# Designing a minibinder for a VbhA antitoxin domain

How can a small protein cover exposed hydrophobic side chains while accommodating the charges around them? That is the problem posed by this largely helical site on the antitoxin VbhA domain-containing protein from Alphaproteobacteria, where phenylalanines, leucines and valines lie among acidic and basic residues.

Target sequence: MPPTPRPAISNEERSRREQEVGFARGSVHFKGGVLSEAVEQLSARYVGGEIDSDELTAAILVAESTRTTAITR

Starting binder, 90 residues: SKEEKVEFMLELVDFIKEKEKELGRPLDFKDEKVIEELKKFAEEKGYPEAAKKIEEFYEVVKKRGELNKGIKFNIWLAFKLFLVAFYLNQ

Folding the sequences together gives this model.
């Protein structure tokens, strides 16, 4: 079984995704917020080509809804 | 409630996808008509707080847009994460 190709996307696409995530982070920081650790980790997977934009969106919403459930002690 | 906000965000994502399908192109977030349709959708669904955050995001993009002229990447990620930070988690 051949090894999985290391970038699933081109270097240009990875750079574009980095800029896209950076713009999103900057918009949140502009208003005084921060991206959660879970969102940052999922965004890194998107930038690396592991998941696409639709998968990222679904994963973020799932992660954020389950994260708030853990606060009910 | 958080579940209601998550459901609304899923509906909003679907609304955007349907609009892009009808147009045959990505929605242009710099287009004020697009922003007004999103705000109207949130208001009609009974979520005026979401409409307010949509407007706030548009103002952020306008202020930052002079520094980011010619952006070709999808700003819908920024839109979604902004709502997560300031609508869903508020």
């Amino acid at each position: 079984m051949p090894p999985t190709p290391r970038p699933a996307i081109s270097n240009e696409e990875r750079s574009r995704r980095e800029q896209e995530v950076g713009f999103a982070r900057g918009s949140v920081h502009f208003k005084g917020g921060v991206l959660s650790e879970a969102v940052e980790q999922l965004s890194a997977r998107y930038v690396g080509g592991e998941i696409d934009s639709d998968e990222l969106t679904a994963a973020i919403l799932v992660a954020e809804s389950t994260r708030t459930t853990a606060i009910t002690r | 409630s958080k579940e209601e906000k998550v459901e609304f965000m899923l509906e909003l994502v679907d609304f955007i996808k349907e609009k892009e399908k009808e147009l045959g192109r990505p929605l242009d977030f710099k287009d004020e008509k697009v922003i007004e349709e999103l705000k109207k959708f949130a208001e009609e669904k009974g979520y005026p707080e979401a409409a307010k955050k949509i407007e706030e995001f548009y103002e952020v993009v306008k202020k930052r847009g002079e520094l980011n002229k010619g952006i070709k990447f999808n700003i819908w990620l920024a839109f979604k994460l902004f709502l997560v930070a300031f609508y869903l988690n508020q």

All structures and outcomes here are computed predictions, not measurements, and real binding may differ. Each trial swaps binder residues in the working design, the best so far, and is compared with it. Swaps carry forward only where stated.

## Helix 4 and its neighbours

Trial 1. What do Asn74Gln, Leu77Ala and Phe86Leu do together?

Result: The variant is expected to be a weaker binder. In helix 4, Ala77 reaches target Glu20 and Tyr46 but gives up leucine's contacts with Val21 and Leu56. Position 86 loses target Gly33, binder Leu81 loses its hydrophobic partners, and loop position 74 stays peripheral. Reduced hydrophobic burial is a plausible cause, though no swap is isolated.

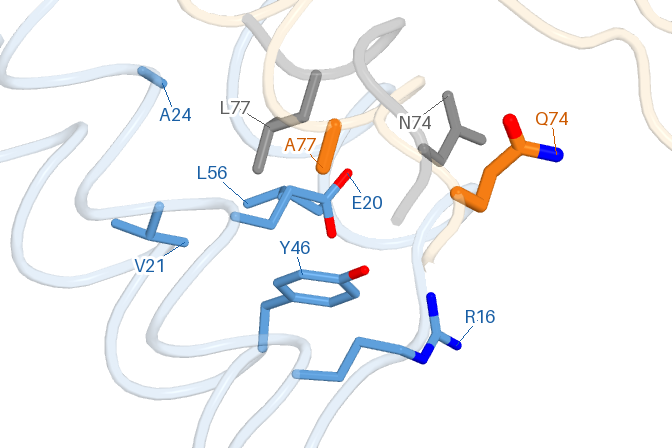
Leu77Ala and Asn74Gln, with old side chains gray, new ones orange, and target residues including Glu20, Val21 and Leu56 blue. Only one of the repeated predictions is pictured each time, with dashes for its possible hydrogen bonds; the text follows the consensus of the predictions, so the two can differ.

Trial 2. What follows from Arg64Ala in helix 3?

Result: Predicted binding is about the same. Arginine hydrogen-bonds to target Ser27 and the Phe23 backbone while lying along Gly26 and Phe30. Alanine touches only Phe23, which suggests those bonds bring little net benefit.

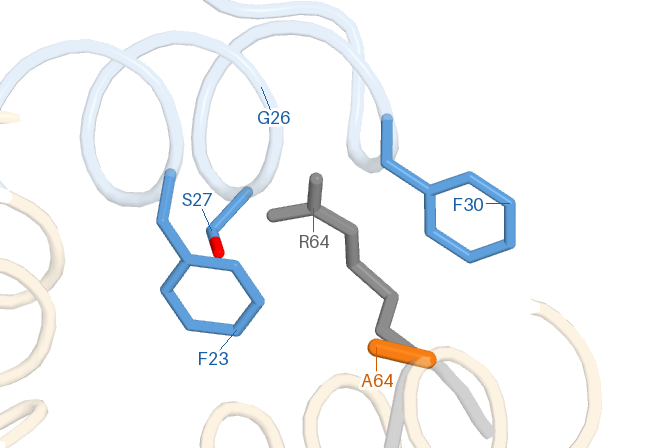
Arg64Ala beside target Phe23, Gly26, Ser27 and Phe30.

Trial 3. How does the loop swap Phe73Asp fare?

Result: An equally strong binder is expected, approximately. The ring rests against target Gln19, Glu20 and Phe23, whereas aspartate finds no lasting partner, so this aromatic contact appears dispensable.

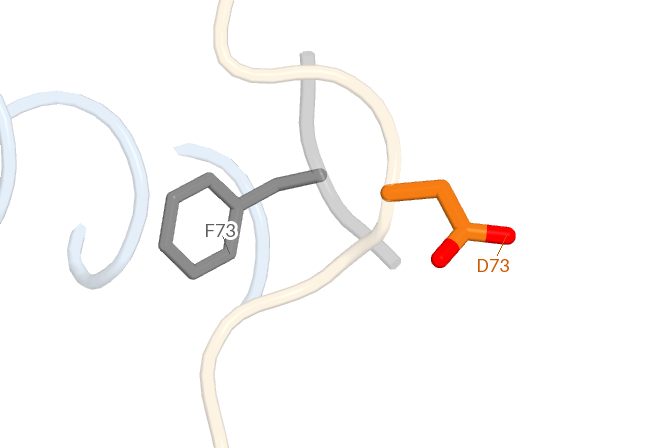
Phe73Asp, with the old binder superimposed on the new pose and no target residue near enough to draw.

Trial 4. What happens with Lys80Arg and Ala85Pro in helix 4?

Result: A weaker binder is expected. Arg80 keeps lysine's hydrogen bond to target Thr57 and adds bonds to Ser53, while position 85 still meets target Val28. Proline lacks the backbone NH that a helix uses, and distortion could explain why binder Leu81 leaves target Val39 and Ile60. Either swap may contribute.

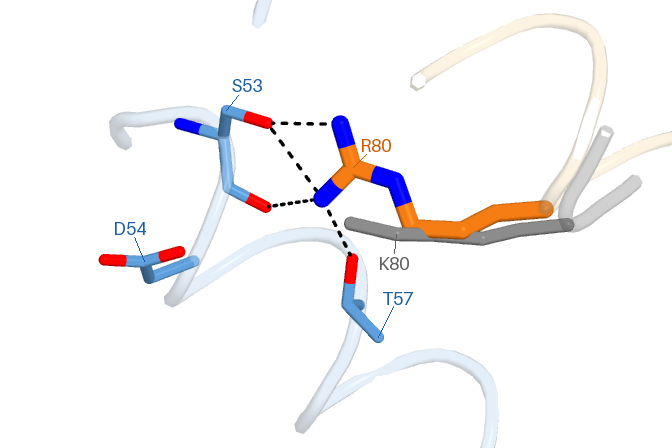
Lys80Arg near target Ser53, Asp54 and Thr57.

Trial 5. How does the same helix respond to Ala78Leu, Val84Ile and Leu88Ala?

Result: This is expected to be a far weaker binder. Positions 84 and 88 both lose target Glu64. Leu78 meets target Phe23 and Ala24 as alanine does, but binder Ile75, Leu77 and Leu81 all shed contacts. Extra bulk at 78 may wedge the helix away, although the swaps cannot be separated here.

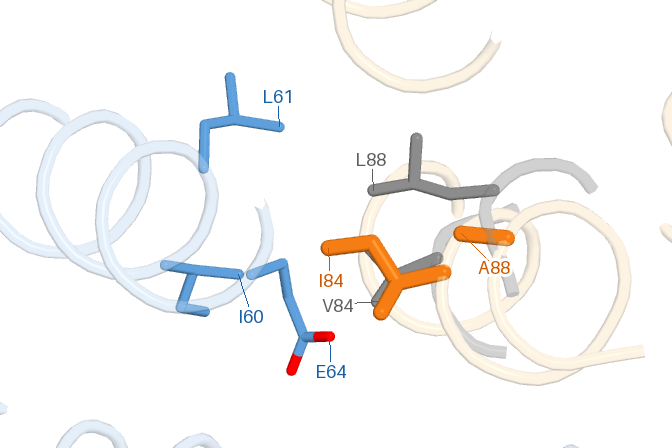
Val84Ile and Leu88Ala by target Ile60, Leu61 and Glu64.

Trial 6. What does Arg64Gly do?

Result: Expected strength hardly changes. Glycine abandons arginine's contacts from target Phe23 to Phe30, again suggesting that this side chain is optional. Elsewhere, binder Lys2 gains a salt bridge to target Glu64 but approaches the like-charged Arg67.

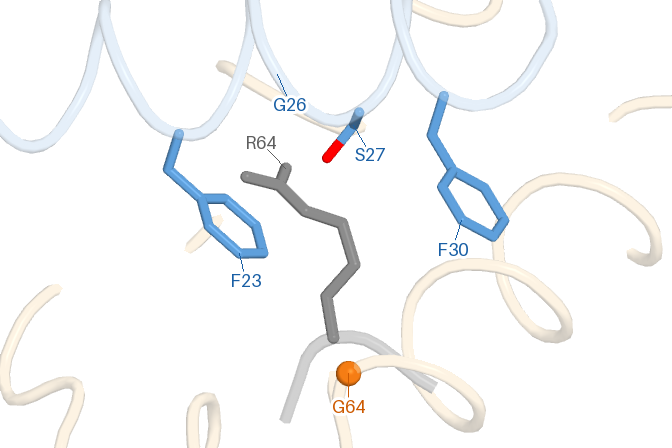
Arg64Gly opposite target Phe23, Gly26, Ser27 and Phe30.

## Along helix 4 to the C-terminus

Trial 7. What comes of Leu77Asn with Leu81Ile?

Result: The pair is expected to give a comparable binder. Asn77 exchanges hydrophobic contacts with target Val21 and Leu56 for hydrogen bonds to Glu20 and Tyr46. Ile81 keeps target Leu35, leaves Val39 and Ile60, and picks up Val21, Ala24 and Leu56, perhaps covering what position 77 vacates.

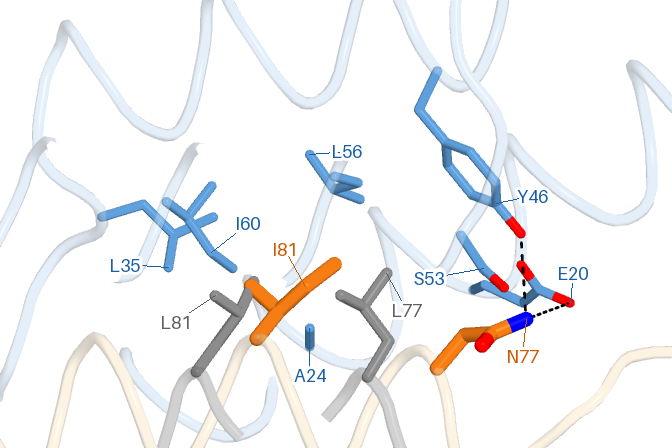
Leu81Ile and Leu77Asn among target Glu20, Ala24, Leu35, Tyr46 and Leu56.

Trial 8. And Leu77Ile, Leu81Ser and Phe82Met?

Result: A much weaker binder is predicted. Ile77 retains only target Glu20, Ser81 merely grazes target Ile60, and position 82 moves from target Lys31 to Val28. Neither 77 nor 81 now covers the hydrophobic patch. A small polar serine probably suits it poorly, but the other swaps may share responsibility.

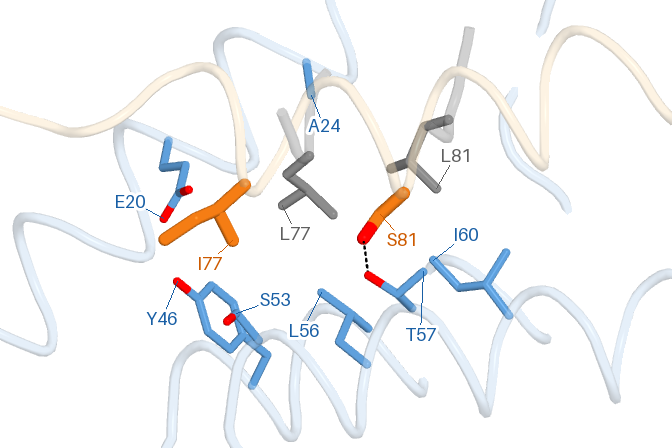
Leu77Ile and Leu81Ser near target Glu20, Ala24, Leu56 and Ile60.

Trial 9. What does Val84Ile do alone?

Result: Modelled binding stays about level. Isoleucine keeps valine's contacts with target Ile60 and Glu64 and adds Leu61. The large drop in trial 5 therefore points to Ala78Leu, Leu88Ala or the combination of swaps.

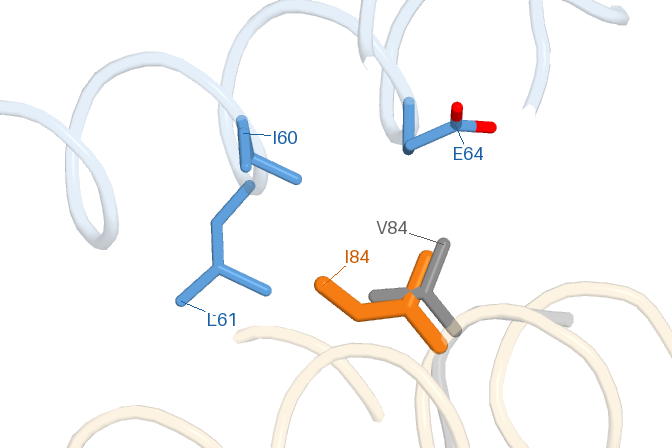
Val84Ile against target Ile60, Leu61 and Glu64.

Trial 10. What is the effect of Asn89Asp in the C-terminal tail?

Result: The variant is expected to be a stronger binder and becomes the working design. A hydrogen bond to target Glu64 gives way to neighbouring negative charges, which cannot itself explain the gain. The benefit may be indirect: binder Lys2 forms a salt bridge with target Glu64, and binder Lys80 bonds to target Ser53.

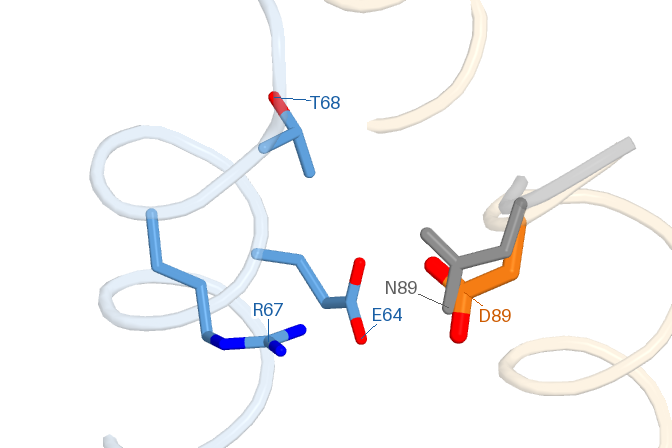
Asn89Asp near target Glu64, Arg67 and Thr68.

## Helices 1 and 3 and the adjoining surface

Trial 11. How do Leu10Lys and Arg64Met fare?

Result: Little difference in binding is expected. In helix 1, Lys10 only brushes target Leu61, where leucine makes steady contact. Met64 lies along target Phe23, Gly26, Ser27 and Phe30 without arginine's hydrogen bonds, consistent with a tolerant position.

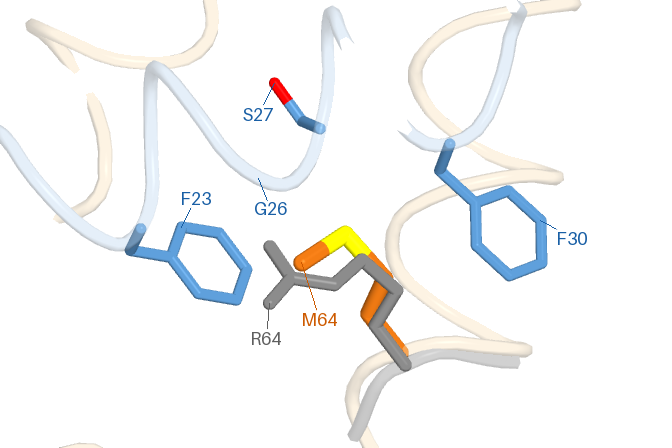
Arg64Met alongside target Phe23, Gly26, Ser27 and Phe30.

Trial 12. What if Arg64Met accompanies Phe82Leu?

Result: This pairing is expected to be a weaker binder. Met64 sits as before, and Leu82 keeps target Ser27 and Lys31 while adding Val28. Binder Lys2 loses its salt bridge, and binder Leu77 loses target Tyr46. Comparison with trial 11 casts suspicion on removing the ring at 82, though local contacts show no obvious penalty.

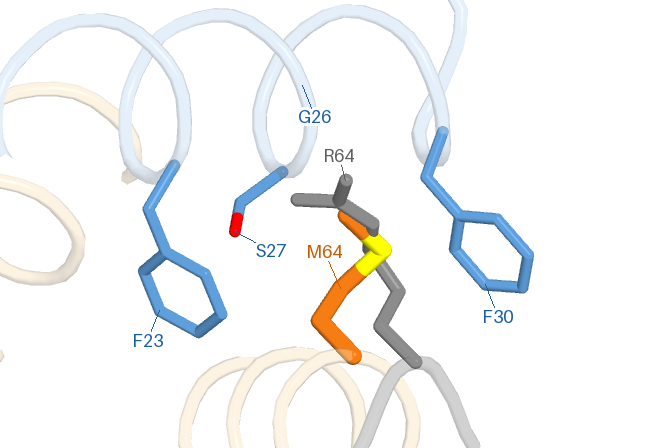
Arg64Met in this variant, with target Phe23, Gly26, Ser27 and Phe30.

Trial 13. What do Lys17Tyr and Glu56Asp change?

Result: Predicted strength remains similar. Position 17 in helix 1 forfeits its salt bridge to target Asp54, while position 56 in helix 3 goes from skimming target Lys31 to resting against it. These effects may be small or may cancel.

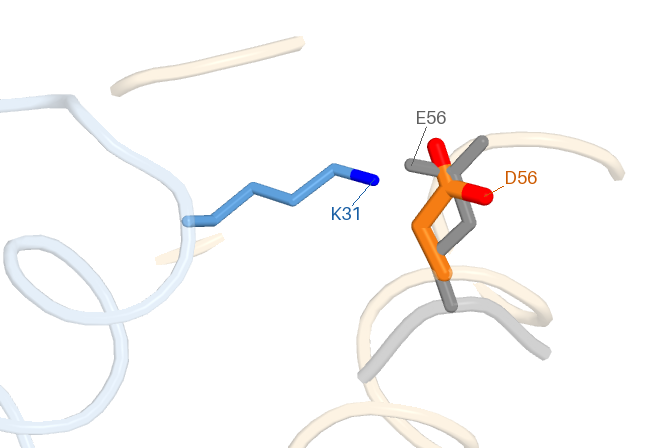
Glu56Asp next to target Lys31.

## The loop before helix 4 and its surroundings

Trial 14. What follows from Tyr47His, Ile75His and Trp76Leu?

Result: A stronger binder is expected, and all three swaps enter the working design. His75 touches target Phe23 as isoleucine does. Loop position 47 and helix 4 position 76 have no lasting target contact before or after. The contacts do not explain the gain.

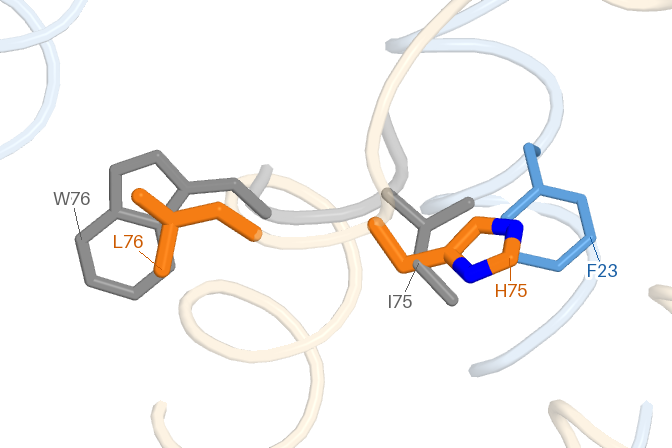
Ile75His and Trp76Leu with target Phe23.

Trial 15. What about Glu3Leu with His75Leu?

Result: This is expected to be a stronger binder, so both swaps carry forward. Position 3 in helix 1 remains without a target partner. Leu75 keeps the contact with target Phe23, binder Ile71 returns to that ring after leaving it in trial 14, and binder Val6 reaches target Glu64. Leucine may suit the aromatic surface, but neither swap is tested alone.

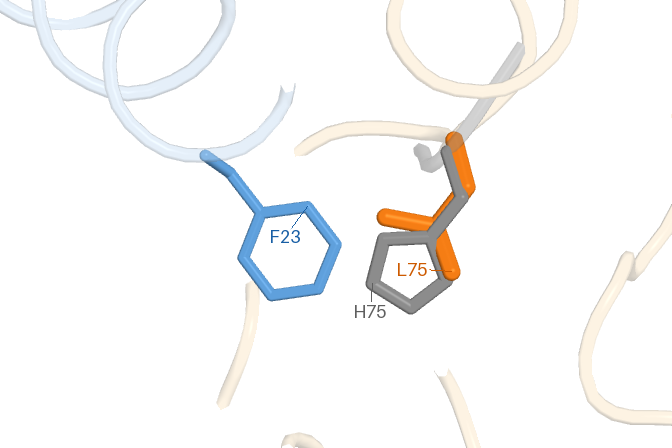
His75Leu beside target Phe23.

Trial 16. How do Leu10Ala, Phe73Leu and Leu81Ile fare together?

Result: Binding is predicted to be much the same. Ala10 nearly loses target Leu61, and Leu73 preserves phenylalanine's contacts. Ile81 keeps target Ala24 but leaves Leu35 and Val39, suggesting that hydrophobic character here matters more than exact partners.

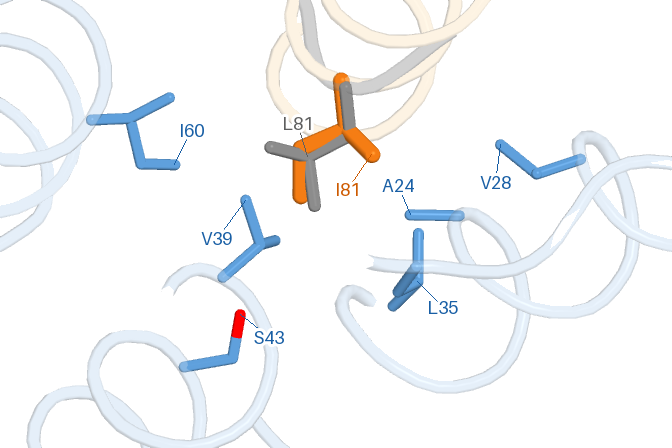
Leu81Ile amid target Ala24, Val28, Leu35, Val39 and Ile60.

## The whole interface

The best design, from trial 15, is expected to be a far stronger binder than the start, and its interface is confidently modelled. It carries Glu3Leu, Tyr47His, Ile75Leu, Trp76Leu and Asn89Asp.

Final sequence: SKLEKVEFMLELVDFIKEKEKELGRPLDFKDEKVIEELKKFAEEKGHPEAAKKIEEFYEVVKKRGELNKGIKFNLLLAFKLFLVAFYLDQ

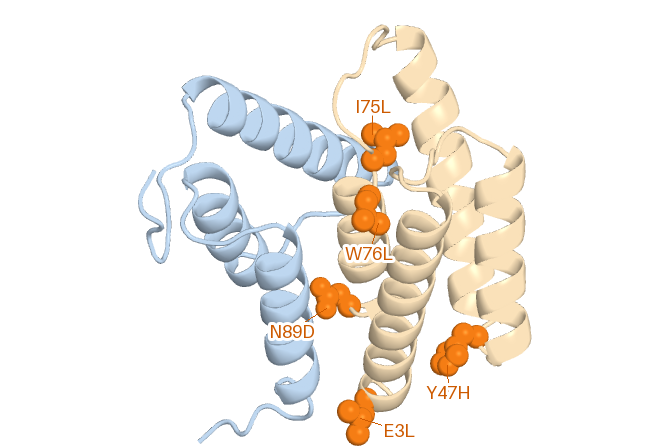
The final complex, with the target pale blue, the binder pale orange and side chains that differ from the start as orange spheres.

The predictions favor a hydrophobic face on binder helix 4, with Leu77 against target Val21, Tyr46 and Leu56, and leucine or isoleucine at 81. A hydrogen-bonding Asn77 is tolerated alongside Ile81. The favored face also keeps small alanines at 78 and 85, phenylalanines at 82 and 86, valine or isoleucine at 84, and leucine at 88.

Around that face, the predictions favor binder Leu75 on target Phe23, as tested with Leu3, and binder Asp89, which forms a salt bridge with target Arg67 in the final model. Binder positions 64 and 73 tolerate very different side chains despite their contacts.

On the evidence of combined swaps, the changes to avoid are alanine at 77, bulk at 78, a small polar residue at 81, proline at 85, shortening Leu88, and removing the rings at 82 or 86.